Mutating a minibinder against a Thalassovita Ig-like domain-containing protein

The target is an Ig-like domain-containing protein from Thalassovita, or possibly one domain of it.

Target sequence: MDCECTNEENKLNTFLKCLVVGAVAALPTVSQAAKTKAPIEMHCKVKGAEPGDWISPDILVQWTPGSNNAKVYDLVIDHFFGEPIDAKVIRDDKKILSVDWVLRNIREPDGFTVDVFTYNLRFNKRTQKATFNARPNDFLNTFGGRGTCVEVSE

Starting minibinder: MDAIERLEKAMKRSGYSDLAEKAAKRIKKTKDKSDIKMFARFLRVIIKKSGAPSGQEEIIELLREIIQ

Here is the predicted structure of the unmutated complex.
């Protein structure tokens, strides 16, 4: 075990060998280049939706295959939070991407309030069709939308 | 610094003064590069839907630069 890397005698040669094993891969790009997947960014267009609807006419979704993390941004999120929010990938297989996100502590000047507003995207990778559902936790109302998503390469 | 300031000025010239100030503030506040890119794509969607004001193409190109 020449890679003990103890400082008993300050062995430079042994230290360099440990650097080679664990740390010449200290060029993170080299040791971390095994498999990286670029994020996929999608633009979803919801049919018949208008600005101000709870399911926005344009919804941006960013996700990385193999990760359970995603990001979402639309007019509703812009209005309440002003920046993309984290979302969870619920399903990501060959046919279906499903993503959930939550709007918390929604407050409007007119007194409308919702503590938890849950959204789901279901995207069919083969047909590019998408279904959106949104459910505020304190209301019987649900909101739905259908549309298509396309990958944005640039 | 450069791209954000150029974007703000281009948007103000094209009649998007309120959105330009909002955009510049948000981009400067946001440290996550991924969030900046998503916001830039969001702006591109809004600008394309607002019609064809003068300078829209310049704004779209500056947003592409930020998305890079």
């Amino acid at each position: 075990m020449d890679c003990e890397c103890t400082n008993e005698e300050n062995k430079l040669n042994t230290f360099l060998k440990c650097l080679v094993v664990g740390a010449v891969a200290a060029l993170p790009t080299v040791s971390q280049a095994a498999k990286t997947k670029a994020p996929i960014e999608m633009h979803c267009k919801v049919k018949g939706a208008e600005p101000g609807d709870w399911i926005s006419p344009d919804i941006l979704v960013q996700w990385t295959p193999g990760s359970n993390n995603a990001k979402v941004y639309d007019l509703v999120i812009d209005h309440f939070f002003g920046e993309p929010i984290d979302a969870k990938v619920i399903r990501d297989d060959k046919k279906i991407l499903s993503v959930d996100w939550v709007l918390r502590n929604i407050r409007e000047p007119d007194g409308f309030t919702v503590d938890v507003f849950t959204y789901n995207l279901r995207f069919n990778k083969r047909t590019q069709k998408a279904t959106f559902n949104a459910r505020p936790n304190d209301f019987l109302n649900t909101f739905g939308g259908r549309g298509t998503c396309v990958e944005v390469s640039e | 610094m450069d791209a954000i300031e150029r974007l703000e000025k281009a948007m103000k010239r094209s009649g998007y003064s309120d959105l330009a100030e909002k955009a510049a503030k948000r981009i400067k506040k946001t440290k996550d590069k991924s969030d900046i890119k998503m916001f830039a794509r969001f702006l591109r969607v809004i600008i394309k839907k607002s019609g064809a004001p003068s300078g829209q193409e310049e704004i779209i190109e500056l947003l592409r630069e930020i998305i890079q």

All structures and binding outcomes here come from computation rather than measurement.

1. What does K49P, in the binder's third helix, do to the starting design? Predicted affinity falls, so the starting design remains the reference. Lys49 lies against the target's Asp58 and forms a salt bridge with it, whereas the candidate cannot be placed reliably. Proline removes the charge and tends to break helices, and either effect could be responsible.

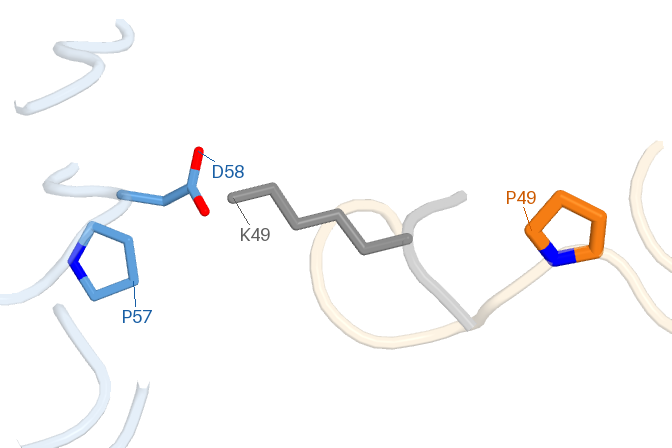
K49P beside target Pro57 and Asp58, with the old side chain in gray, the new one in orange and target residues in blue. Each close-up shows one of several predicted models, with close polar atoms joined by dashes; a bond that most other predictions lack is treated as absent in the text.

2. How does F42Y, also in the third helix, fare? Predicted affinity is essentially unchanged, and the reference keeps Phe42. Both rings rest against the target's Tyr73, Asp74, Leu75 and Asp78, suggesting that this site has room for a hydroxyl but gains little from it.

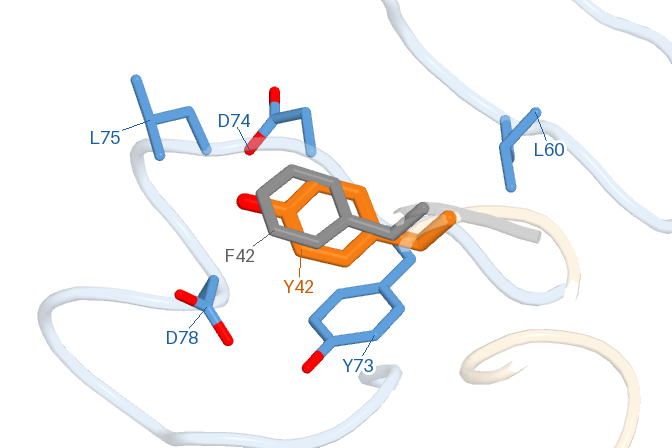
F42Y among target Leu60, Tyr73, Asp74, Leu75 and Asp78.

3. What follows from K33E, a charge reversal early in the third helix? The modelled interaction gets stronger, and this candidate becomes the reference. The contacts do not explain why: neither residue steadily touches the target, and binder Asp32 loses its salt bridge to target Lys71.

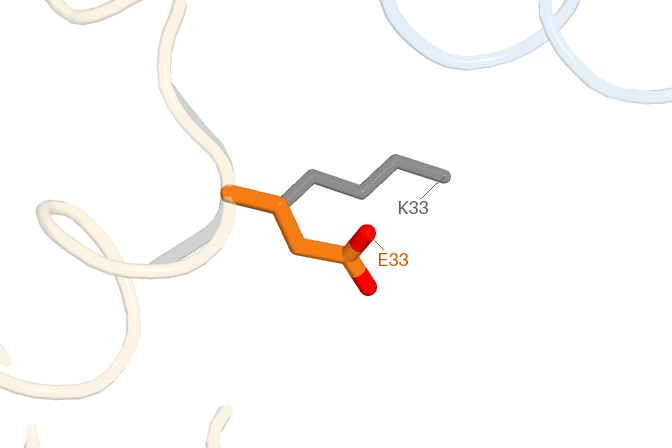
K33E on the binder, with no target residue near enough to draw.

4. And S34E, one position along? Predicted affinity falls sharply. Ser34 hydrogen-bonds to the target's Gln62, but with glutamate no dependable binding arrangement emerges. A longer, charged side chain may be hard to accommodate here, at least with the binder's other residues as they stand.

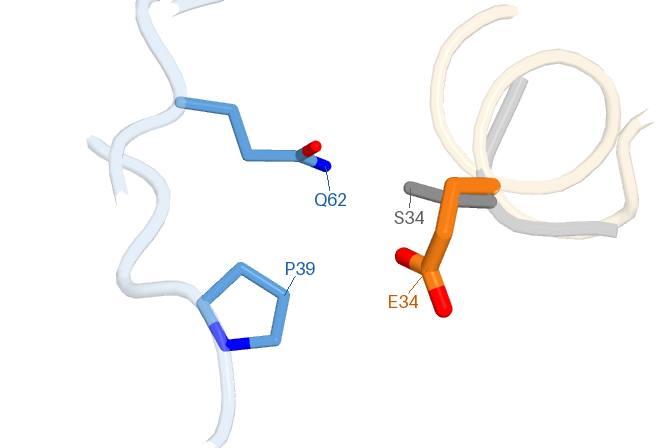
S34E near target Pro39 and Gln62.

5. What happens when M38F puts a ring in the third helix? The modelled interface deteriorates badly. Met38 nestles among the target's Leu60, Val61, Gln62, Lys71, Val72, Tyr73 and Pro84, while the candidate's placement is uncertain. Flexible methionine probably follows the surface of these strands in a way that rigid phenylalanine cannot.

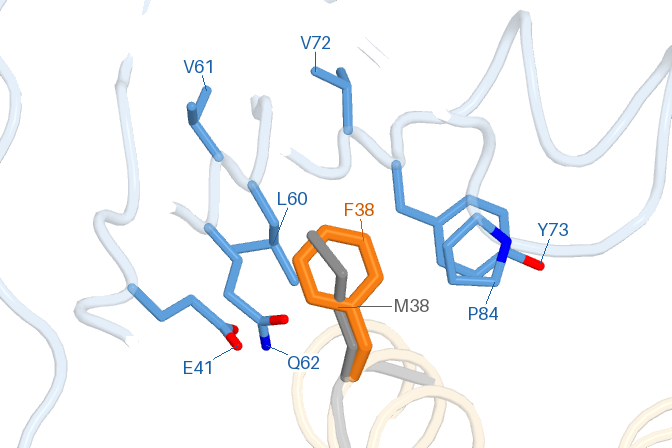
M38F among target Leu60, Val61, Gln62, Val72, Tyr73 and Pro84.

6. What is the effect of R26H, in the second helix? It is expected to reduce affinity greatly. Arg26 lies against the target's Gly82 and hydrogen-bonds to its backbone, and the candidate yields no trustworthy complex. Histidine, shorter and mostly uncharged, may be unable to hold that loop in the same way.

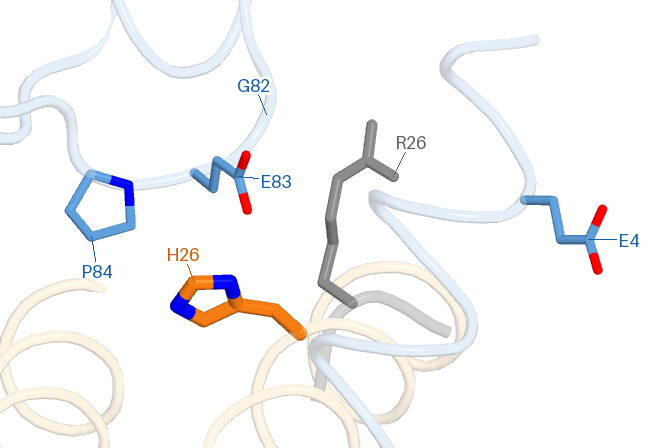
R26H near target Gly82, Glu83 and Pro84.

7. How do K22Y in the second helix, K31R in the following loop and R41S in the third helix act together? The modelled interaction gets much weaker. In the reference, Lys22 and Arg41 form salt bridges with target Asp78 and Glu41 respectively, Arg41 also meets target Val152, and Lys31 has no lasting partner. The candidate has no clear placement. Removing the two charges is a plausible cause, though no single mutation can be blamed.

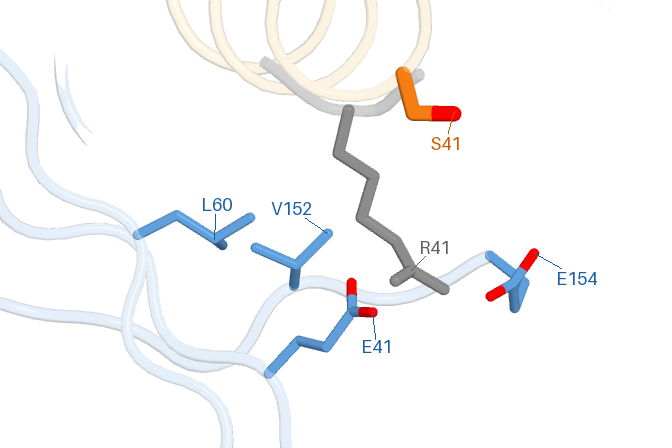
R41S near target Glu41, Leu60, Val152 and Glu154.

8. What about A23I in the second helix, with S34E and D35N in the third? Predicted affinity rises markedly, making this the reference. Ile23 grazes target Tyr73 and Asp78, where alanine had no steady contact. Glu34 keeps the hydrogen bond to target Gln62, despite the like charge of target Glu41 nearby. Asn35 trades aspartate's salt bridge to target Lys71 for a hydrogen bond to target Glu83, an acid that may prefer a neutral neighbour. The binder shifts, bringing its Leu19 onto target Leu75 and its Phe39 onto target Gly82 and Glu83, while its Met38 loses some contacts. S34E was harmful alone, so its effect seems to depend on its companions, and the gain belongs to the set.

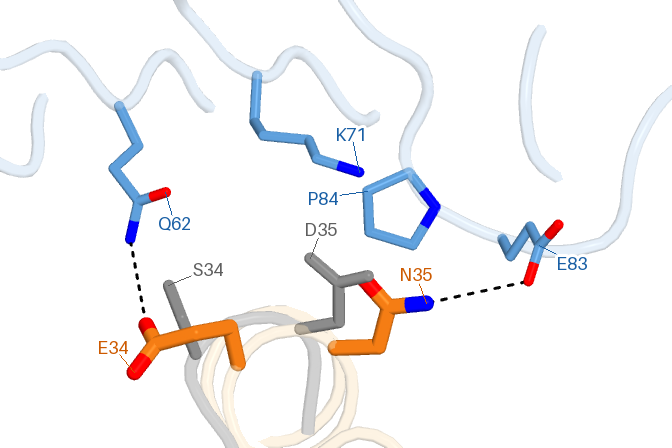
D35N and S34E with target Gln62, Lys71, Glu83 and Pro84.

9. How does this reference respond to R26Y? The modelled interface deteriorates severely. Arg26 now forms a salt bridge with target Asp78 as well as its hydrogen bond to the Gly82 backbone. Tyrosine cannot supply the positive charge, which may be why the candidate finds no convincing position on the target.

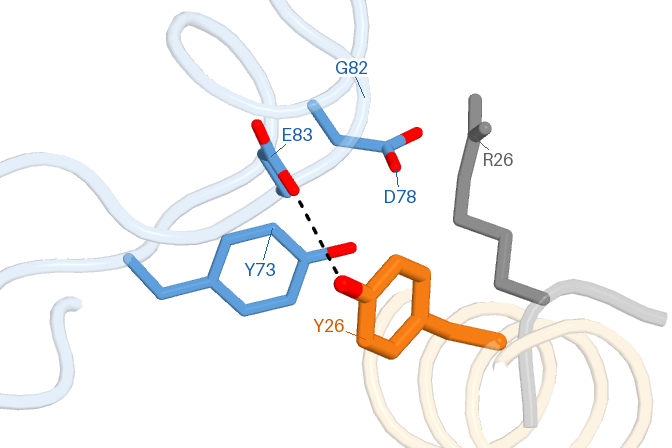
R26Y beside target Tyr73, Asp78, Gly82 and Glu83.

10. What comes of combining K22H, M38F and R41M across the second and third helices? A large fall in predicted affinity follows, and the bound arrangement is uncertain. The candidate gives up the charges that pair Lys22 with target Asp78 and Arg41 with target Glu41 and Glu154. It also replaces the methionine lying against target Leu60, Gln62 and Pro84. M38F was damaging alone in an earlier reference, but all three mutations may contribute.

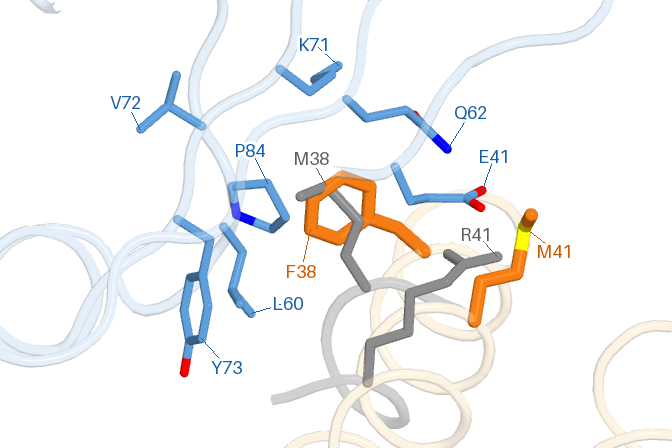
M38F and R41M with target Glu41, Leu60, Gln62, Tyr73 and Pro84.

11. What if R26K joins R64F and I67V, both in the fourth helix? Together they are expected to reduce affinity substantially. Lys26 keeps the salt bridge to target Asp78 and the hydrogen bond to Gly82, but no longer lies snugly against that glycine. Phe64 meets target Glu154 as arginine did, without a complementary charge, and Val67 loses isoleucine's faint touch there. Binder Asn35 switches its hydrogen bond from target Glu83 to Lys71. These modest changes reveal no single cause for so large a loss.

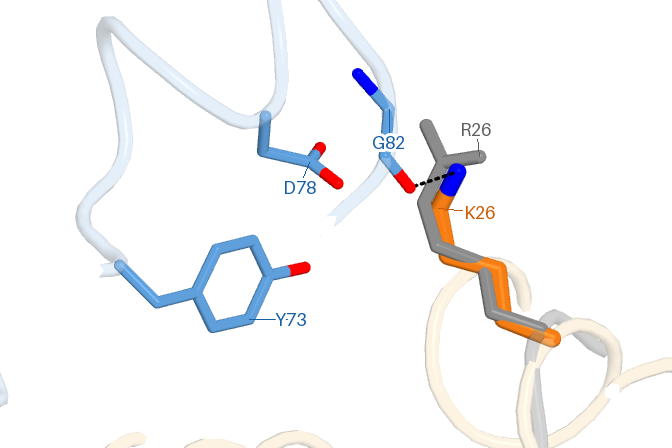
R26K beside target Tyr73, Asp78 and Gly82.

12. Where do R26M, F39Y and R64Y, each in a different helix, lead? The modelled interaction becomes far weaker. Met26 only brushes target Tyr73 and Gly82, without arginine's polar bonds, and Tyr64 scarcely reaches target Glu154. Tyr39 keeps target Tyr73 and Pro84 but loses Gly82 and Glu83. The binder shifts, and its Asn35 leaves target Glu83 and Pro84, so a looser hold on that loop may be part of the cost.

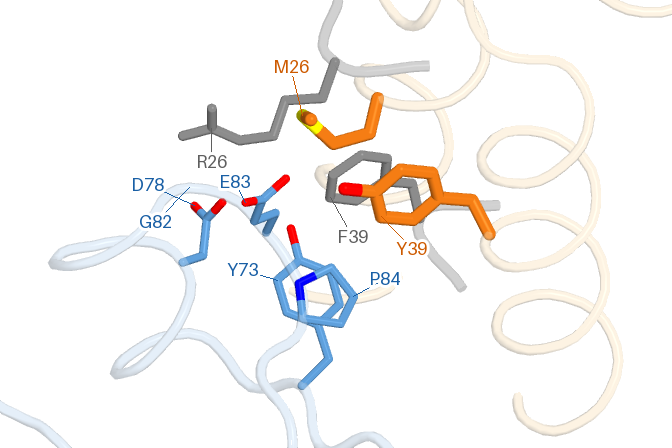
F39Y and R26M with target Tyr73, Asp78, Gly82, Glu83 and Pro84.

13. What does R26W do by itself? Predicted affinity drops steeply, and no reliable complex is obtained. Tryptophan offers bulk and a hydrogen-bond donor, but these apparently cannot replace the slender, charged arginine that reaches both Asp78 and Gly82 on the target.

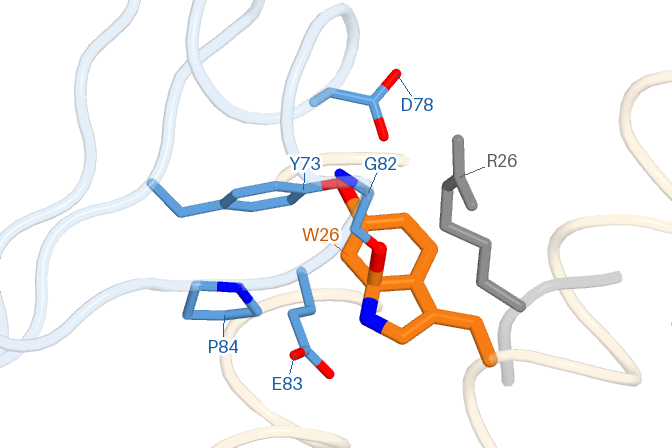
R26W near target Tyr73, Asp78, Gly82, Glu83 and Pro84.

14. How does M38Y compare with the reference? The modelled interaction is much weaker, with the binder's position left unresolved. Met38 fits against target Leu60, Gln62 and Pro84. Tyrosine fares as phenylalanine did, which suggests that the broad ring, more than the hydroxyl, is the difficulty.

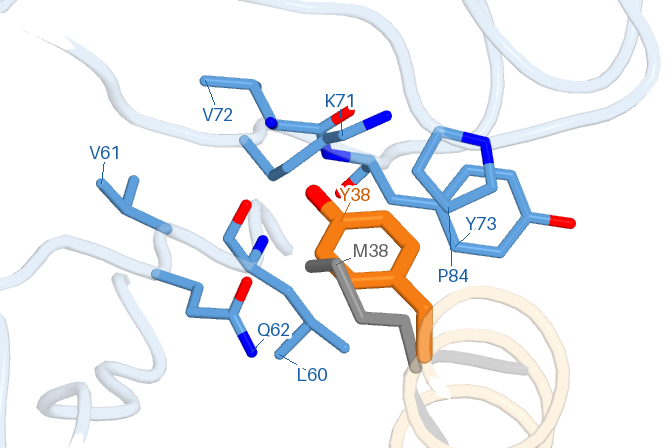
M38Y among target Leu60, Gln62, Lys71, Tyr73 and Pro84.

15. What results when F42R adds a charge to the third helix? The mutation is expected to reduce affinity sharply. Phe42 covers target Leu60, Tyr73, Asp74 and Leu75, whereas the candidate has no well-defined placement. Despite the acids nearby, this largely hydrophobic patch seems to prefer a ring, consistent with its earlier tolerance of tyrosine.

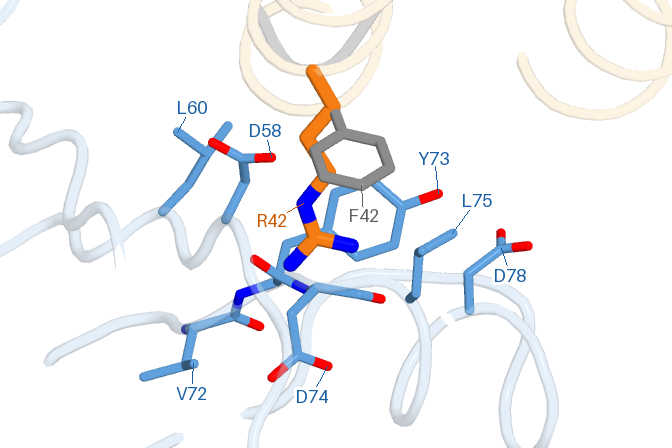
F42R among target Asp58, Leu60, Tyr73, Asp74, Leu75 and Asp78.

16. How do the amides introduced by E34Q, K49Q and I67N fare in the third and fourth helices? The modelled interface deteriorates greatly. Gln34 keeps the hydrogen bond to target Gln62 and settles against it and Lys71. Gln49 replaces the salt bridge to target Asp58 with a hydrogen bond, and Asn67 loses the light contact with target Glu154. The binder moves, and its Arg41 no longer pairs with that glutamate. The lost charge pairs may outweigh the added contacts, though the mutations' effects cannot be separated.

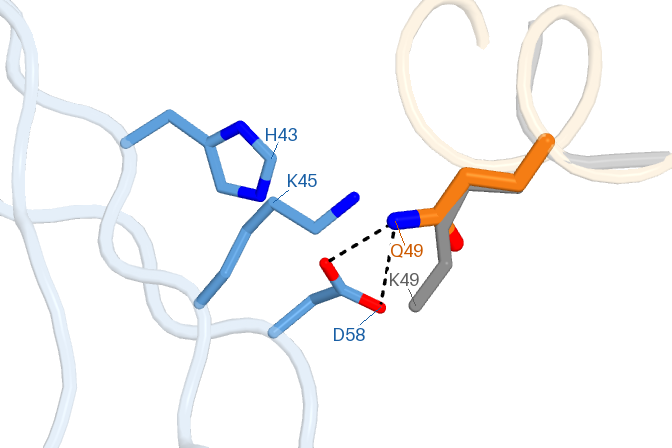
K49Q near target His43, Lys45 and Asp58.

17. And R41K, R64M and I67T, in the same helices? Predicted affinity falls a long way. Lys41 retains the salt bridge to target Glu41 but not the one to Glu154, which Met64 only skims and Thr67 does not steadily reach. Binder Arg26 also loses its hydrogen bond to target Gly82. Arginine's broad charged tip may span two acids better than lysine can, but all three mutations reduce contact with the end of the target chain.

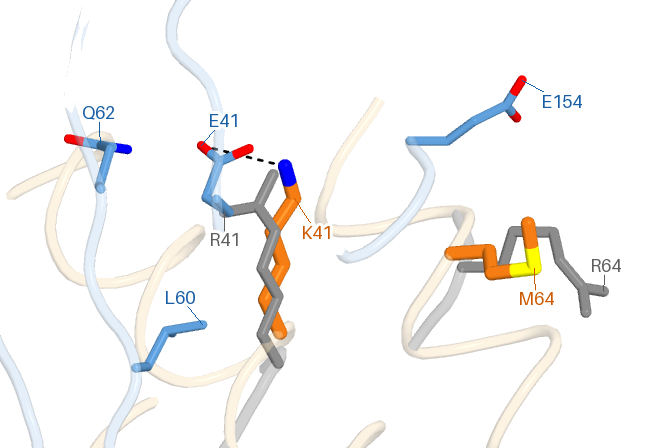
R41K and R64M with target Glu41, Leu60, Gln62 and Glu154.

18. What does F39Y do alone? The modelled interaction gets much weaker. As in candidate 12, Tyr39 keeps target Tyr73 and Pro84 but leaves Gly82 and Glu83, and the binder shifts. Its Asn35 loses target Glu83 and Pro84 and its Met38 loses target Leu60, while its Leu19 gains contacts. The added hydroxyl is thus enough to cause a large loss, perhaps because it fits poorly against the target loop.

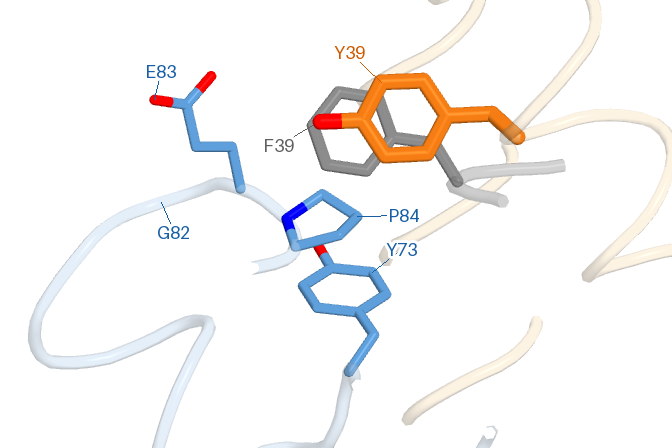
F39Y beside target Tyr73, Gly82, Glu83 and Pro84.

19. What about F39M at the same position? It is expected to enhance affinity, and the candidate becomes the reference. Met39 keeps phenylalanine's contacts with target Tyr73, Glu83 and Pro84, though not Gly82. Binder Arg26 moves its hydrogen bond from the backbone of target Gly82 to that of Asp78 and rests against the aspartate, while binder Thr30 meets target Glu83. A flexible, nonpolar side chain may let these neighbours settle more favorably.

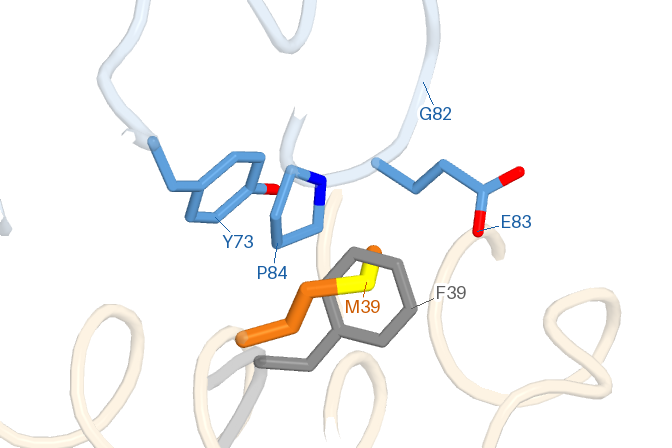
F39M beside target Tyr73, Gly82, Glu83 and Pro84.

The best design overall is candidate 19, which carries A23I, K33E, S34E, D35N and F39M. Its predicted affinity is far above that of the starting design, and its interface is modelled with confidence.

Final sequence: MDAIERLEKAMKRSGYSDLAEKIAKRIKKTKDEENIKMMARFLRVIIKKSGAPSGQEEIIELLREIIQ

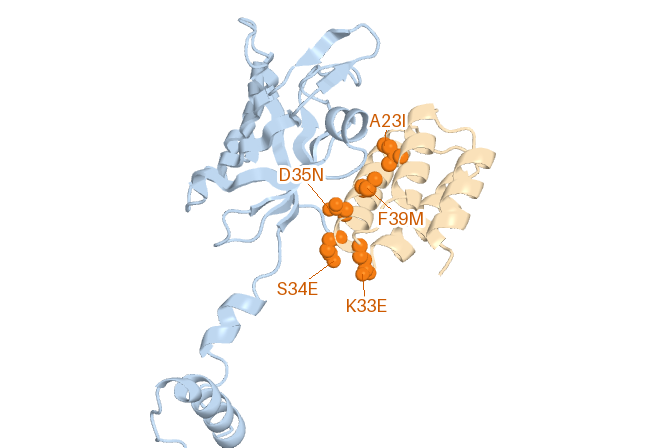
The whole final complex, with the target in pale blue, the binder in pale orange and side chains that differ from the start as orange spheres.

The predictions favor a binder whose third helix lays a hydrophobic centre over the target's Leu60, Tyr73, Leu75 and Pro84. That means flexible methionines at binder positions 38 and 39 and an aromatic ring at 42. Around this centre, they favor positive side chains facing the target's acids: binder Arg26 at target Asp78 and the nearby backbone, binder Arg41 at target Glu41, and binder Lys49 at target Asp58. The case is firmest for Arg26, since Arg41 was changed only in combinations and Lys49 was changed alone only to proline. Binder Asn35, which hydrogen-bonds to target Lys71 and Glu83, is favored as a set with Ile23 and Glu34, while binder Glu33 helps without any steady contact.

On the binder, the predictions argue against rings at 26 or 38, tyrosine at 39, arginine at 42, proline at 49, glutamate at 34 without its accompanying mutations, and combinations that strip positive charge from the rim of the interface.